# Interface changes in an antibody Fv designed against a DUF3846 domain-containing protein

The target was a DUF3846 domain-containing protein: MKATLLKVTGETVEISPVNGNCFTLKEAQSLVNGYVQVIDICPNKIMIMNEEGKFHFELNVEATRIALMNSAIFPDDYIAGDAIVCDDTMF

Starting Fv, with heavy and light chains each numbered sequentially: VH: QVQLVQSGAEVKKPGSSVKVSCKASGGSFDSAIFSWVRQAPGQGLEYLGWIFPLADVTKYNEKFKGRVTITADKSTSTAYMELSSLRSEDTAVYYCARYDLPPLPRDDDVYYWGQGTMVTVSS VL: DVVMTQSPLSLPVTLGQPASISCRSSQSLLDSQGSLSVYWFQQRPGQSPRRLIYKVSNRDSGVPDRFSGSGSGTDFTLKISRVEAEDVGVYYCMQSGPDHYTFGQGTKLEIK

Modelled complex:
Amino acid sequence: MKATLLKVTGETVEISPVNGNCFTLKEAQSLVNGYVQVIDICPNKIMIMNEEGKFHFELNVEATRIALMNSAIFPDDYIAGDAIVCDDTMF
Amino acid sequence: QVQLVQSGAEVKKPGSSVKVSCKASGGSFDSAIFSWVRQAPGQGLEYLGWIFPLADVTKYNEKFKGRVTITADKSTSTAYMELSSLRSEDTAVYYCARYDLPPLPRDDDVYYWGQGTMVTVSS
Amino acid sequence: DVVMTQSPLSLPVTLGQPASISCRSSQSLLDSQGSLSVYWFQQRPGQSPRRLIYKVSNRDSGVPDRFSGSGSGTDFTLKISRVEAEDVGVYYCMQSGPDHYTFGQGTKLEIK
């Protein structure tokens, strides 16, 4: 199963869970550099991000674009730091 | 200081179009969200749509169903709102508003309004 | 659509006395990141609107501390601890939902 890591640098990386099915909490935390927050972005899709990302990291343009286009966050909100987009069954 | 200067008042015939400009100065144009709001005489505020140029996202109030087009020109730091198929009930003051998203830190949460543009639709 | 309902629509107040404006939403205004998207605007006669309060309770820069916002769930309040002559105008609450904003009807604040 495949997921997308959206780096704050603008880089997009295809990733997979180590077990092949779903990310463990520890694995997700490593990928976003801290404790995680999860939002729904559209049917069967989630975004995983750092729950304190706005304190520690810069605006993630692509993650913010995806969240806004899918009406997952309000217009005056944004996503900060690296983020994972995957099927909702993968976490 | 951030400033929003809108184009001048317009008188239009029913069925025509109007395009209102909103020139921004100060701050980063790309990282701002520009929204459009109107106010008919003696009425409250009504939202039309918004654009976020940095993320290339635009959203509209469904009430206007393809009559509204919102764009931004990064080279002139100008946002635009075009309303087509004008009707007499479109007579209003049209405002642009700007909200800056802070990249880091988050303490610059500021919101600005233009001076408004009167659009009069009459036969 | 999220409906924002203000009360009262007309608010005469004696100079120096407190004022309170309520705003009720038809549904929760908490976004997926836990942000509450309720805002208060002031429109003085003949002027563009000005934001007073963002995200329920945060005053904008330059807004006097006699203005305060509060609320949770679907019920939100703007308070002015001591009304001054310059506070005359129309006050709007607004929600910034994912697709579009909606405003309350407005509350006209007048002295006396």
């Amino acid at each position: 199963m495949k997921a997308t890591l959206l780096k704050v640098t603008g880089e997009t990386v295809e990733i997979s869970p180590v077990n092949g099915n779903c990310f463990t909490l520890k694995e997700a935390q490593s990928l976003v550099n801290g404790y995680v927050q999860v939002i729904d972005i559209c049917p069967n899709k989630i975004m995983i991000m750092n729950e304190e990302g706005k304190f520690h990291f810069e605006l993630n343009v692509e993650a913010t674009r995806i969240a806004l286009m899918n009406s997952a966050i309000f217009p005056d909100d944004y996503i900060a730091g690296d983020a994972i987009v995957c099927d909702d069954t993968m976490f | 200081q951030v400033q929003l200067v809108q184009s001048g008042a317009e008188v239009k015939k029913p069925g025509s179009s109007v395009k209102v400009s909103c020139k921004a100065s100060g701050g980063s144009f790309d990282s701002a969200i520009f929204s459009w709001v109107r106010q008919a005489p003696g009425q409250g505020l009504e939202y039309l749509g918004w654009i976020f140029p940095l993320a290339d996202v635009t959203k509209y109030n469904e009430k206007f169903k393809g009559r509204v087009t919102i764009t931004a020109d990064k080279s002139t730091s100008t946002a635009y709102m075009e309303l087509s198929s004008l009707r007499s009930e479109d007579t209003a003051v049209y405002y642009c508003a700007r909200y800056d998203l802070p990249p880091l830190p988050r303490d610059d949460d500021v919101y600005y309004w233009g001076q408004g543009t009167m659009v009069t639709v009459s036969s | 659509d999220v409906v924002m309902t203000q009360s009262p629509l007309s608010l005469p107040v004696t100079l120096g006395q407190p004022a309170s404006i309520s705003c009720r939403s038809s549904q929760s205004l908490l976004d997926s990141q836990g942000s509450l998207s309720v805002y208060w605007f002031q429109q003085r006669p003949g002027q563009s609107p000005r934001r007073l309060i963002y995200k329920v309770s945060n005053r904008d820069s330059g807004v006097p501390d006699r203005f305060s916002g509060s609320g949770s769930g679907t019920d939100f309040t703007l308070k002015i601890s001591r009304v001054e002559a310059e506070d005359v105008g129309v006050y709007y609450c607004m929600q910034s939902g994912p697709d579009h904003y909606t405003f309350g009807q407005g509350t006209k604040l007048e002295i006396k």

All structures and binding outcomes were computed by a predictive model, and none was measured.

## 1. Heavy position 104

Changing heavy leucine 104 to glycine, in CDR-H3, left predicted binding about the same. The leucine had no stable contact, and the glycine only grazed target Phe57 and Glu58. Heavy Pro105 gained packing on target Phe55 and His56, while light Gln33 lost it on target Ile73. The starting design remained the incumbent.

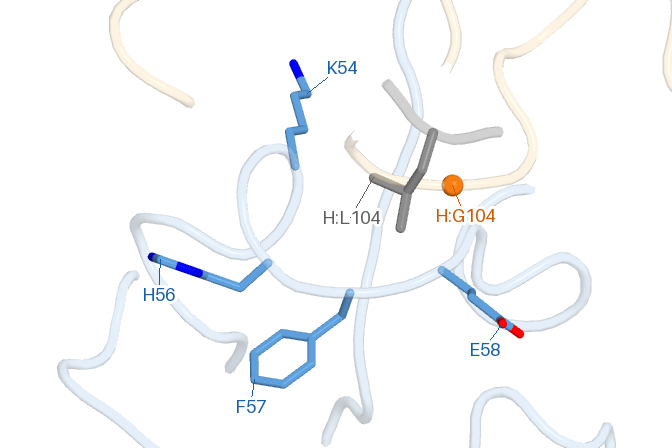
Heavy leucine 104 (gray) to glycine (orange), with target Lys54, His56, Phe57 and Glu58 in blue. Only one of the repeated predictions is pictured each time, with dashes for its possible hydrogen bonds; the text counts only contacts that most of the models share.

## 2. Heavy position 106 and light position 98

This candidate changed heavy arginine 106 to isoleucine and light proline 98 to isoleucine, and was predicted to impair binding severely. The CDR-H3 arginine had rested against target Phe55, and the CDR-L3 proline against target Ser71 and Phe74. The candidate could not be placed reliably on the target and was dropped, with neither change individually implicated.

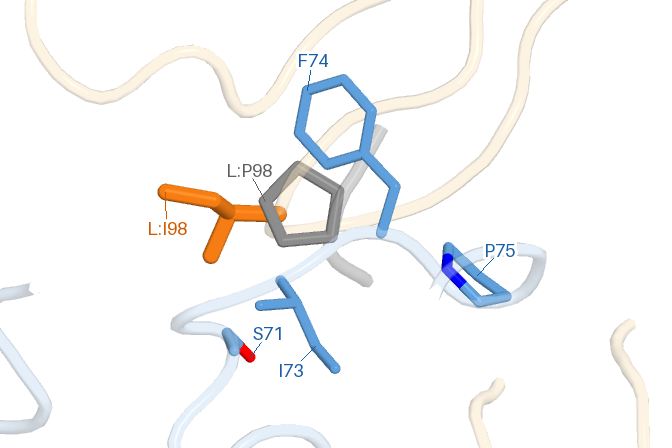
Light proline 98 to isoleucine, overlaid on the incumbent's pose, with target Ser71, Ile73, Phe74 and Pro75.

## 3. Light positions 98 and 99

With light proline 98 changed to serine and light aspartate 99 to leucine, predicted binding was much weaker, and the incumbent stayed. No trustworthy complex emerged. Leucine could not reproduce the aspartate's hydrogen bond to target Ser71, and losing the proline may have loosened CDR-L3, but these effects were not separated.

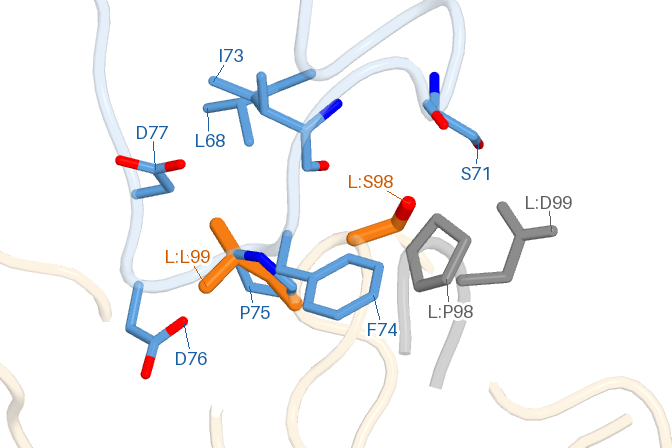
Light proline 98 to serine and aspartate 99 to leucine, overlaid on the incumbent's pose, with target residues including Ser71, Phe74 and Pro75.

## 4. Light position 55

Light lysine 55 to tyrosine, in CDR-L2, made little difference to predicted binding and was not retained. The lysine had only brushed target Asp76, whereas the tyrosine hydrogen-bonded to its backbone. That bond may have merely offset the loss of a positive charge near an acidic residue.

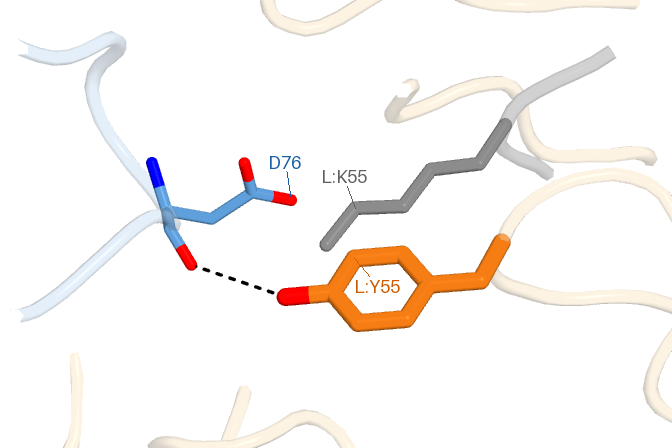
Light lysine 55 to tyrosine, with target Asp76.

## 5. Light position 35

Changing light serine 35 to glutamate, in CDR-L1, gave a candidate about as likely to bind, by the model, and the incumbent stood. A marginal contact with target Asp77 became a close approach of like charges. Heavy Leu104 gained packing on target His56, and light Gln33 lost it on target Ile73. Any repulsion was apparently small or compensated.

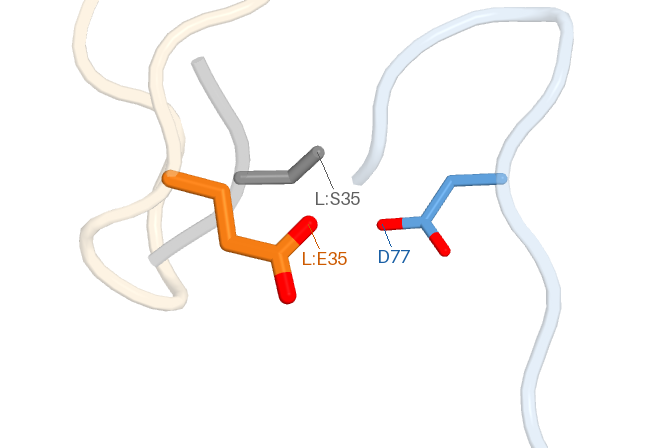
Light serine 35 to glutamate, with target Asp77.

## 6. Heavy position 50

Heavy tryptophan 50 to arginine was predicted to diminish binding and was discarded. The CDR-H2 tryptophan had spanned target Leu68 and Pro75, but arginine reached only Pro75. Heavy Lys59 also lost its hydrogen bond to the target Met69 backbone, and light Ser32 switched partners. A broad aromatic ring probably suited this nonpolar patch better than a flexible, charged chain.

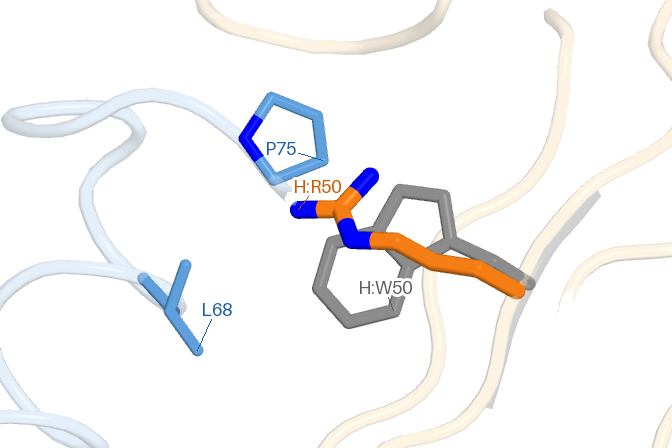
Heavy tryptophan 50 to arginine, with target Leu68 and Pro75.

## 7. Heavy position 57 and light position 37

Heavy valine 57 to tyrosine, together with light serine 37 to leucine, made the Fv far less likely to bind, by the model. The CDR-H2 valine had nestled against target Arg65, Leu68 and Met69, and the CDR-L1 serine against target Phe74. Tyrosine may have crowded the target helix, but without a dependable pose or separate tests the cause remained uncertain. Neither change was kept.

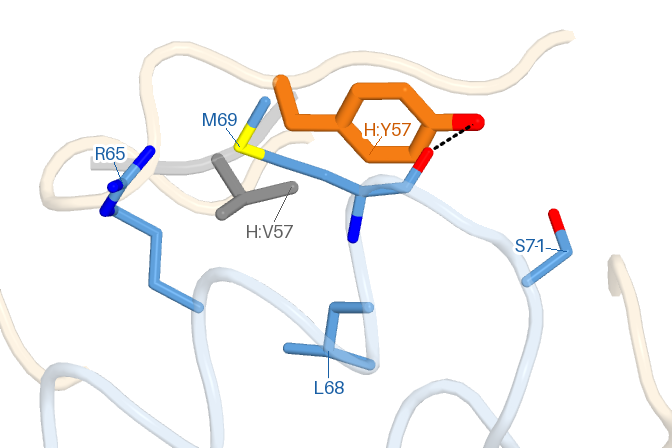
Heavy valine 57 to tyrosine, with target Arg65, Leu68, Met69 and Ser71.

## 8. Light positions 37 and 101

Changing light serine 37 to glutamine and light tyrosine 101 to isoleucine weakened predicted binding, so the incumbent remained. Glutamine preserved the contact with target Phe74, but isoleucine, in CDR-L3, lost the tyrosine's packing on target Pro75. CDR-L1 also gave up contacts with target Ile39, Ala72 and Ile73. Losing the ring against proline was a plausible cause, though not an isolated one.

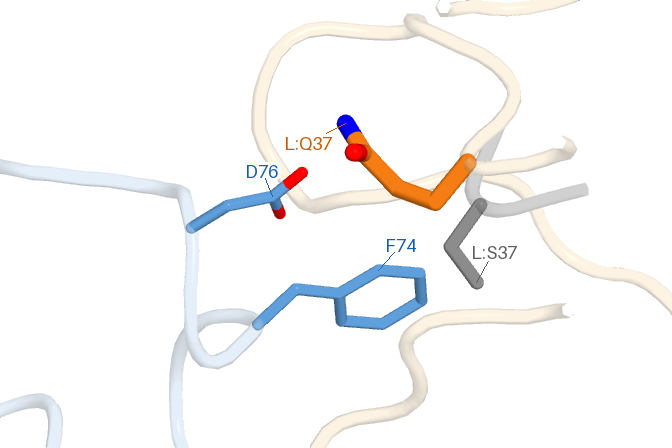
Light serine 37 to glutamine, with target Phe74 and Asp76.

## 9. Light position 96

Light serine 96 to arginine, in CDR-L3, left predicted binding essentially unchanged and was not adopted. A hydrogen bond to target Asp76 gave way to packing and a salt bridge with the same residue. Light Ser32 and Gln33 meanwhile lost contacts with target Ile39, Ala72 and Ile73, which may have cancelled any benefit of the charge pair.

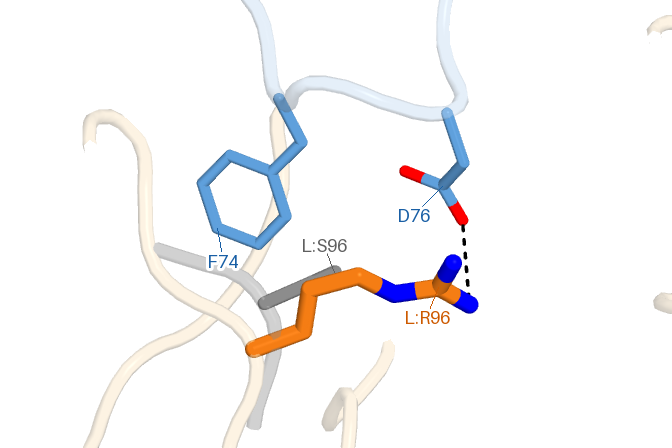
Light serine 96 to arginine, with target Phe74 and Asp76.

## 10. Heavy position 55

The change of heavy alanine 55 to tryptophan was predicted to impair binding and was set aside. The alanine, in CDR-H2, had lain against target Arg65. The new complex was too uncertain for its contacts to be read, although tryptophan may have been too large for the space beside the helix.

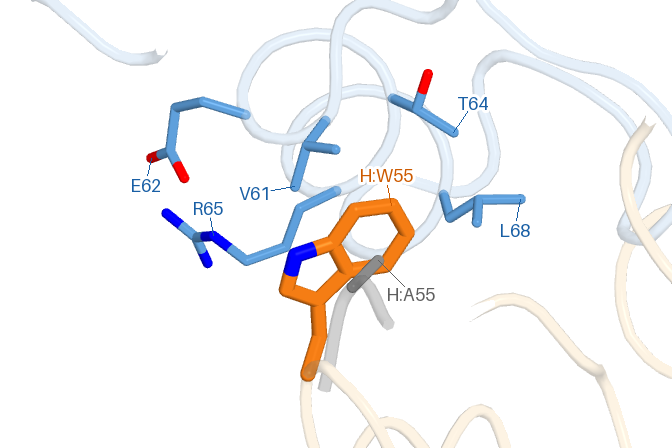
Heavy alanine 55 to tryptophan, with target Val61, Glu62, Thr64, Arg65 and Leu68.

## 11. Heavy position 103

Heavy proline 103 to leucine was predicted to improve binding, and this candidate became the incumbent. The CDR-H3 proline had made no lasting contact, whereas the leucine backbone hydrogen-bonded to the backbone of target Leu59. Heavy Pro105 gained packing on target Phe55, His56 and Phe57, while light Ser37 lost it on target Phe74. Proline restricts the backbone and lacks an amide hydrogen, so its removal may have mattered more than the new side chain.

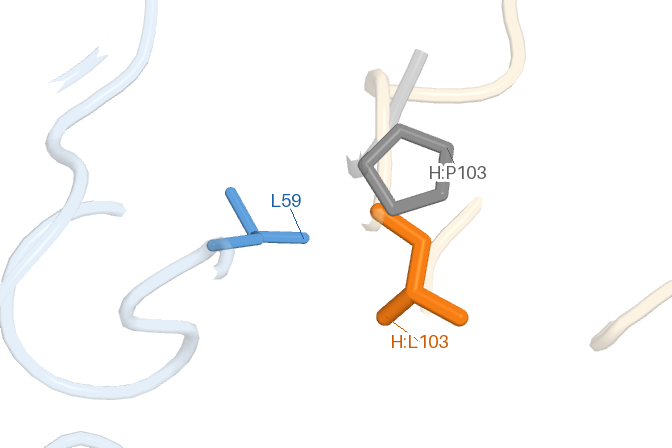
Heavy proline 103 to leucine, with target Leu59.

## 12. Heavy position 101 and light position 37

With heavy leucine 101 changed to tyrosine and light serine 37 to arginine, predicted binding was stronger, and both changes were carried forward. The CDR-H3 tyrosine kept the leucine's packing on target Leu59 and Tyr78, extended it to Asp77, and hydrogen-bonded to the backbone of Pro75 and Asp77.

The serine had hydrogen-bonded to target Asp76 in the incumbent. Arginine packed against target Phe74, Asp76 and Asp77, formed salt bridges with the aspartates and bonded to the Asp76 backbone. It also approached the like-charged target Lys54, which gained a hydrogen bond with light Gln33. Either change could have driven the gain, since both appeared to complement this acidic loop.

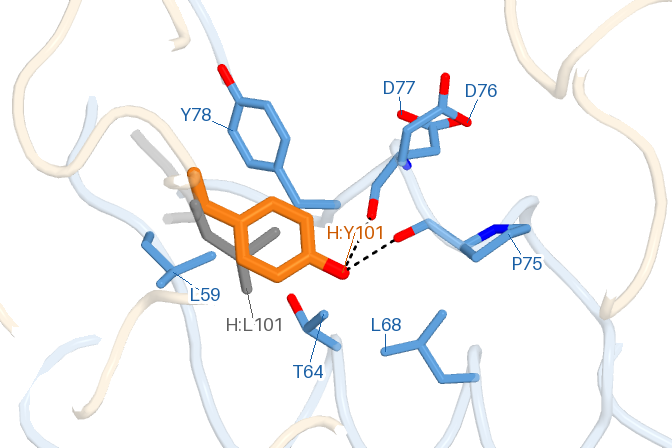
Heavy leucine 101 to tyrosine, with target residues including Leu59, Pro75, Asp77 and Tyr78.

## 13. Light position 98

Changing light proline 98 to lysine made the candidate less likely to bind, by the model, and proline was retained. Lysine kept the packing on target Phe74 and added Ser71, so the contacts did not explain the result. Proline may have helped by holding CDR-L3 in shape, consistent with candidates 2 and 3.

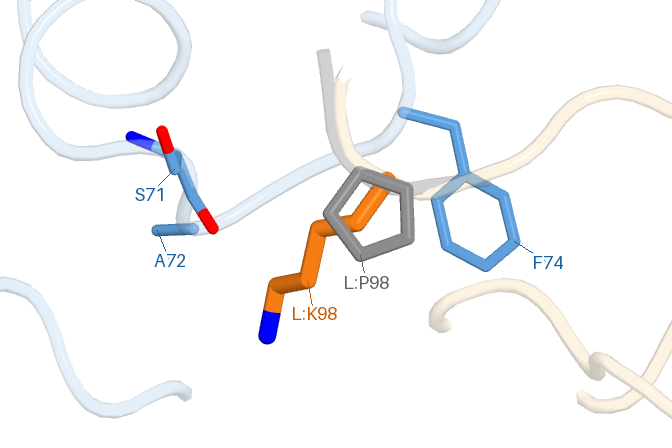
Light proline 98 to lysine, with target Ser71, Ala72 and Phe74.

## 14. Light positions 30, 100 and 101

The light-chain changes leucine 30 to valine, histidine 100 to serine and tyrosine 101 to isoleucine were together predicted to diminish binding, and none was kept. Light position 30 still only skimmed target Phe74. Target Pro75 lost the histidine's faint contact and the tyrosine's packing, and heavy Tyr101 lost its bond to the target Asp77 backbone. As in candidate 8, this suggested a role for light Tyr101 without isolating it.

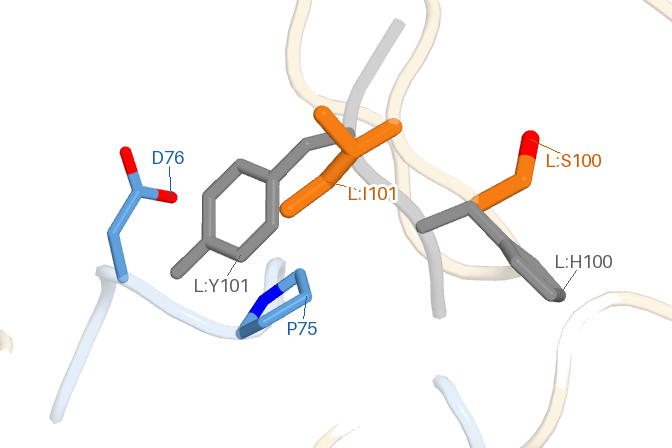
Light tyrosine 101 to isoleucine and histidine 100 to serine, with target Pro75 and Asp76.

## 15. Light position 96

Light serine 96 to methionine was predicted to boost binding and entered the incumbent. Serine had touched target Phe74 and hydrogen-bonded to Asp76. Methionine gave up that bond but lay across Phe74, Pro75 and Asp76.

Heavy Lys59 gained a bond to the target Leu68 backbone, and heavy Tyr101 gained packing on target Asp76. Against this, heavy Asp109 approached that like charge, and CDR-H3 prolines lost contacts with target His56, Phe57 and Tyr78. Since arginine here had made no difference in an earlier background, nonpolar fit probably mattered more than length alone.

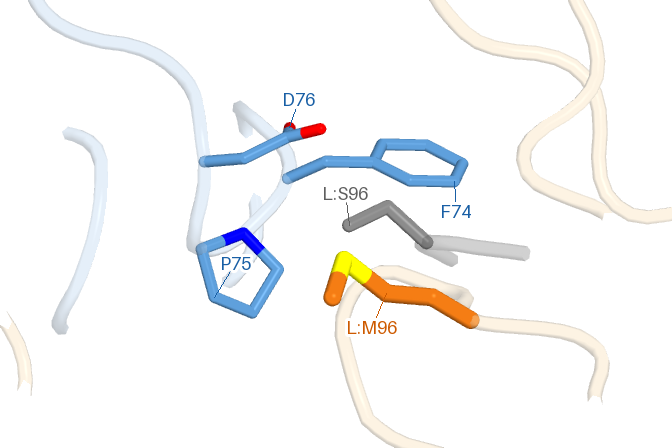
Light serine 96 to methionine, with target Phe74, Pro75 and Asp76.

## 16. Heavy position 101

After heavy tyrosine 101 was changed to glycine, predicted binding was far weaker, and the incumbent stood. The position lost its hydrogen bonds to the target backbone and its packing on target Asp76, Asp77 and Tyr78. Heavy Pro105 also left target Phe55. New polar contacts from heavy Ala55 and Asp56 to target Arg65 did not compensate, suggesting that the tyrosine was an anchor.

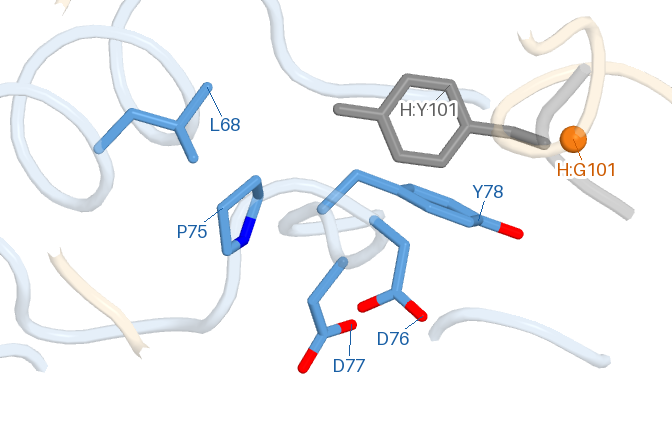
Heavy tyrosine 101 to glycine, with target Leu68, Pro75, Asp76, Asp77 and Tyr78.

## 17. Heavy positions 57 and 102

Heavy valine 57 to phenylalanine, combined with heavy proline 102 to isoleucine, was predicted to impair binding greatly and was not carried forward. Phenylalanine retained target Leu68 and Met69 but lost Arg65. The CDR-H3 change traded a glancing contact with target Tyr78 for one with Leu59, against which heavy Tyr101 also packed. With candidate 7, this hinted that aromatic rings fitted poorly at heavy position 57, although neither was tested alone.

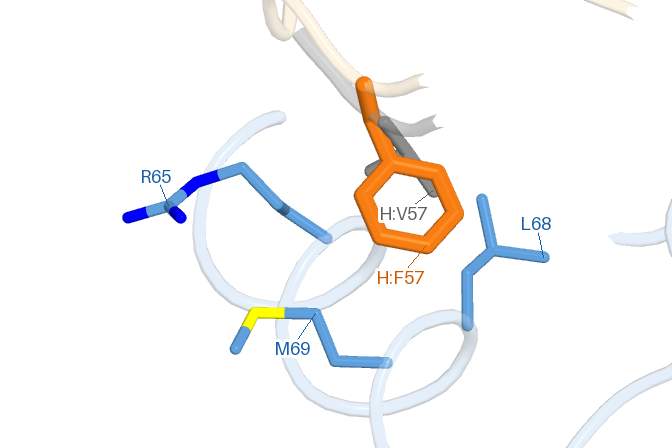
Heavy valine 57 to phenylalanine, with target Arg65, Leu68 and Met69.

## 18. Heavy positions 55 and 108 and light position 37

This candidate changed heavy alanine 55 to valine, heavy aspartate 108 to isoleucine and light arginine 37 to histidine. It was more likely to bind, by the model, and became the incumbent. Valine extended the alanine's contact with target Arg65 to Val61 and Thr64. Histidine kept the packing on target Phe74 and Asp76, replacing the salt bridge with a hydrogen bond. Heavy position 108, in CDR-H3, had no persistent contact before or after.

Heavy Leu54 gained packing on target Leu59, and heavy Asp109 no longer lay close to target Asp76. Heavy Tyr101 lost its bond to the target Asp77 backbone, and heavy Pro105 left target Phe55. Fuller packing on the helix and reduced repulsion were plausible contributors, but no single change could be credited.

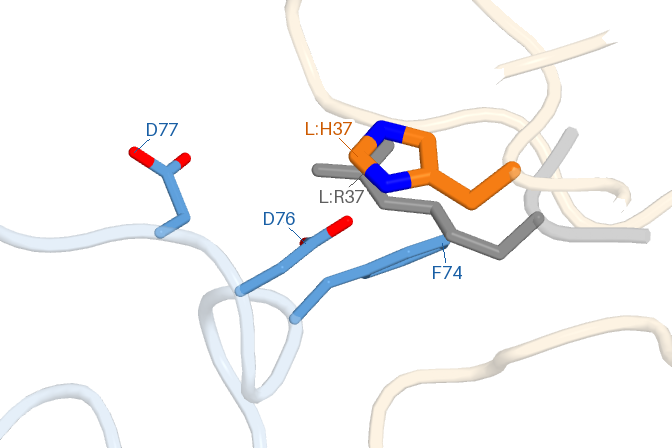
Light arginine 37 to histidine, with target Phe74, Asp76 and Asp77.

## Final design and target preferences

Candidate 18 was the best design, with far stronger predicted binding than the start and a confidently modelled interface. Its retained changes were heavy Val55, Tyr101, Leu103 and Ile108, and light His37 and Met96.

Final sequence: VH: QVQLVQSGAEVKKPGSSVKVSCKASGGSFDSAIFSWVRQAPGQGLEYLGWIFPLVDVTKYNEKFKGRVTITADKSTSTAYMELSSLRSEDTAVYYCARYDYPLLPRDIDVYYWGQGTMVTVSS VL: DVVMTQSPLSLPVTLGQPASISCRSSQSLLDSQGSLHVYWFQQRPGQSPRRLIYKVSNRDSGVPDRFSGSGSGTDFTLKISRVEAEDVGVYYCMQMGPDHYTFGQGTKLEIK

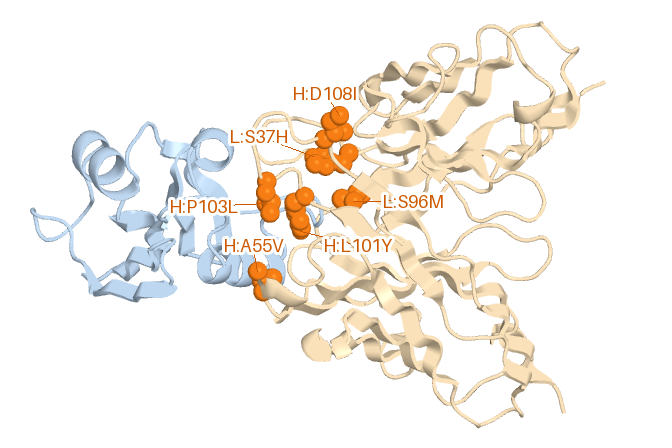
The final complex, with the target in pale blue, the binder in pale orange and side chains differing from the start as orange spheres.

Along the target helix from Val61 to Met69, the predictions favored a nonpolar CDR-H2 face: aromatic rings at heavy 50 and 52, leucine at heavy 54, and compact valines at heavy 55 and 57. Heavy Lys59 and light Asp99 added hydrogen bonds to the adjoining target Ser71.

At the target loop from Phe74 to Tyr78, they favored close packing combined with hydrogen bonding. The clearest support was for tyrosine at heavy 101, methionine at light 96 and proline at light 98. Light Tyr101 covered target Pro75, while light His37 and Tyr39 bonded to target Asp76 without needing a salt bridge. Nearby, leucine was preferred to proline at heavy 103, facing target Leu59.

The predictions argued against arginine at heavy 50, tryptophan at heavy 55, glycine at heavy 101 and replacing light Pro98. On the less direct evidence of combined changes, they also disfavored aromatic rings at heavy 57 and isoleucine in place of light Tyr101.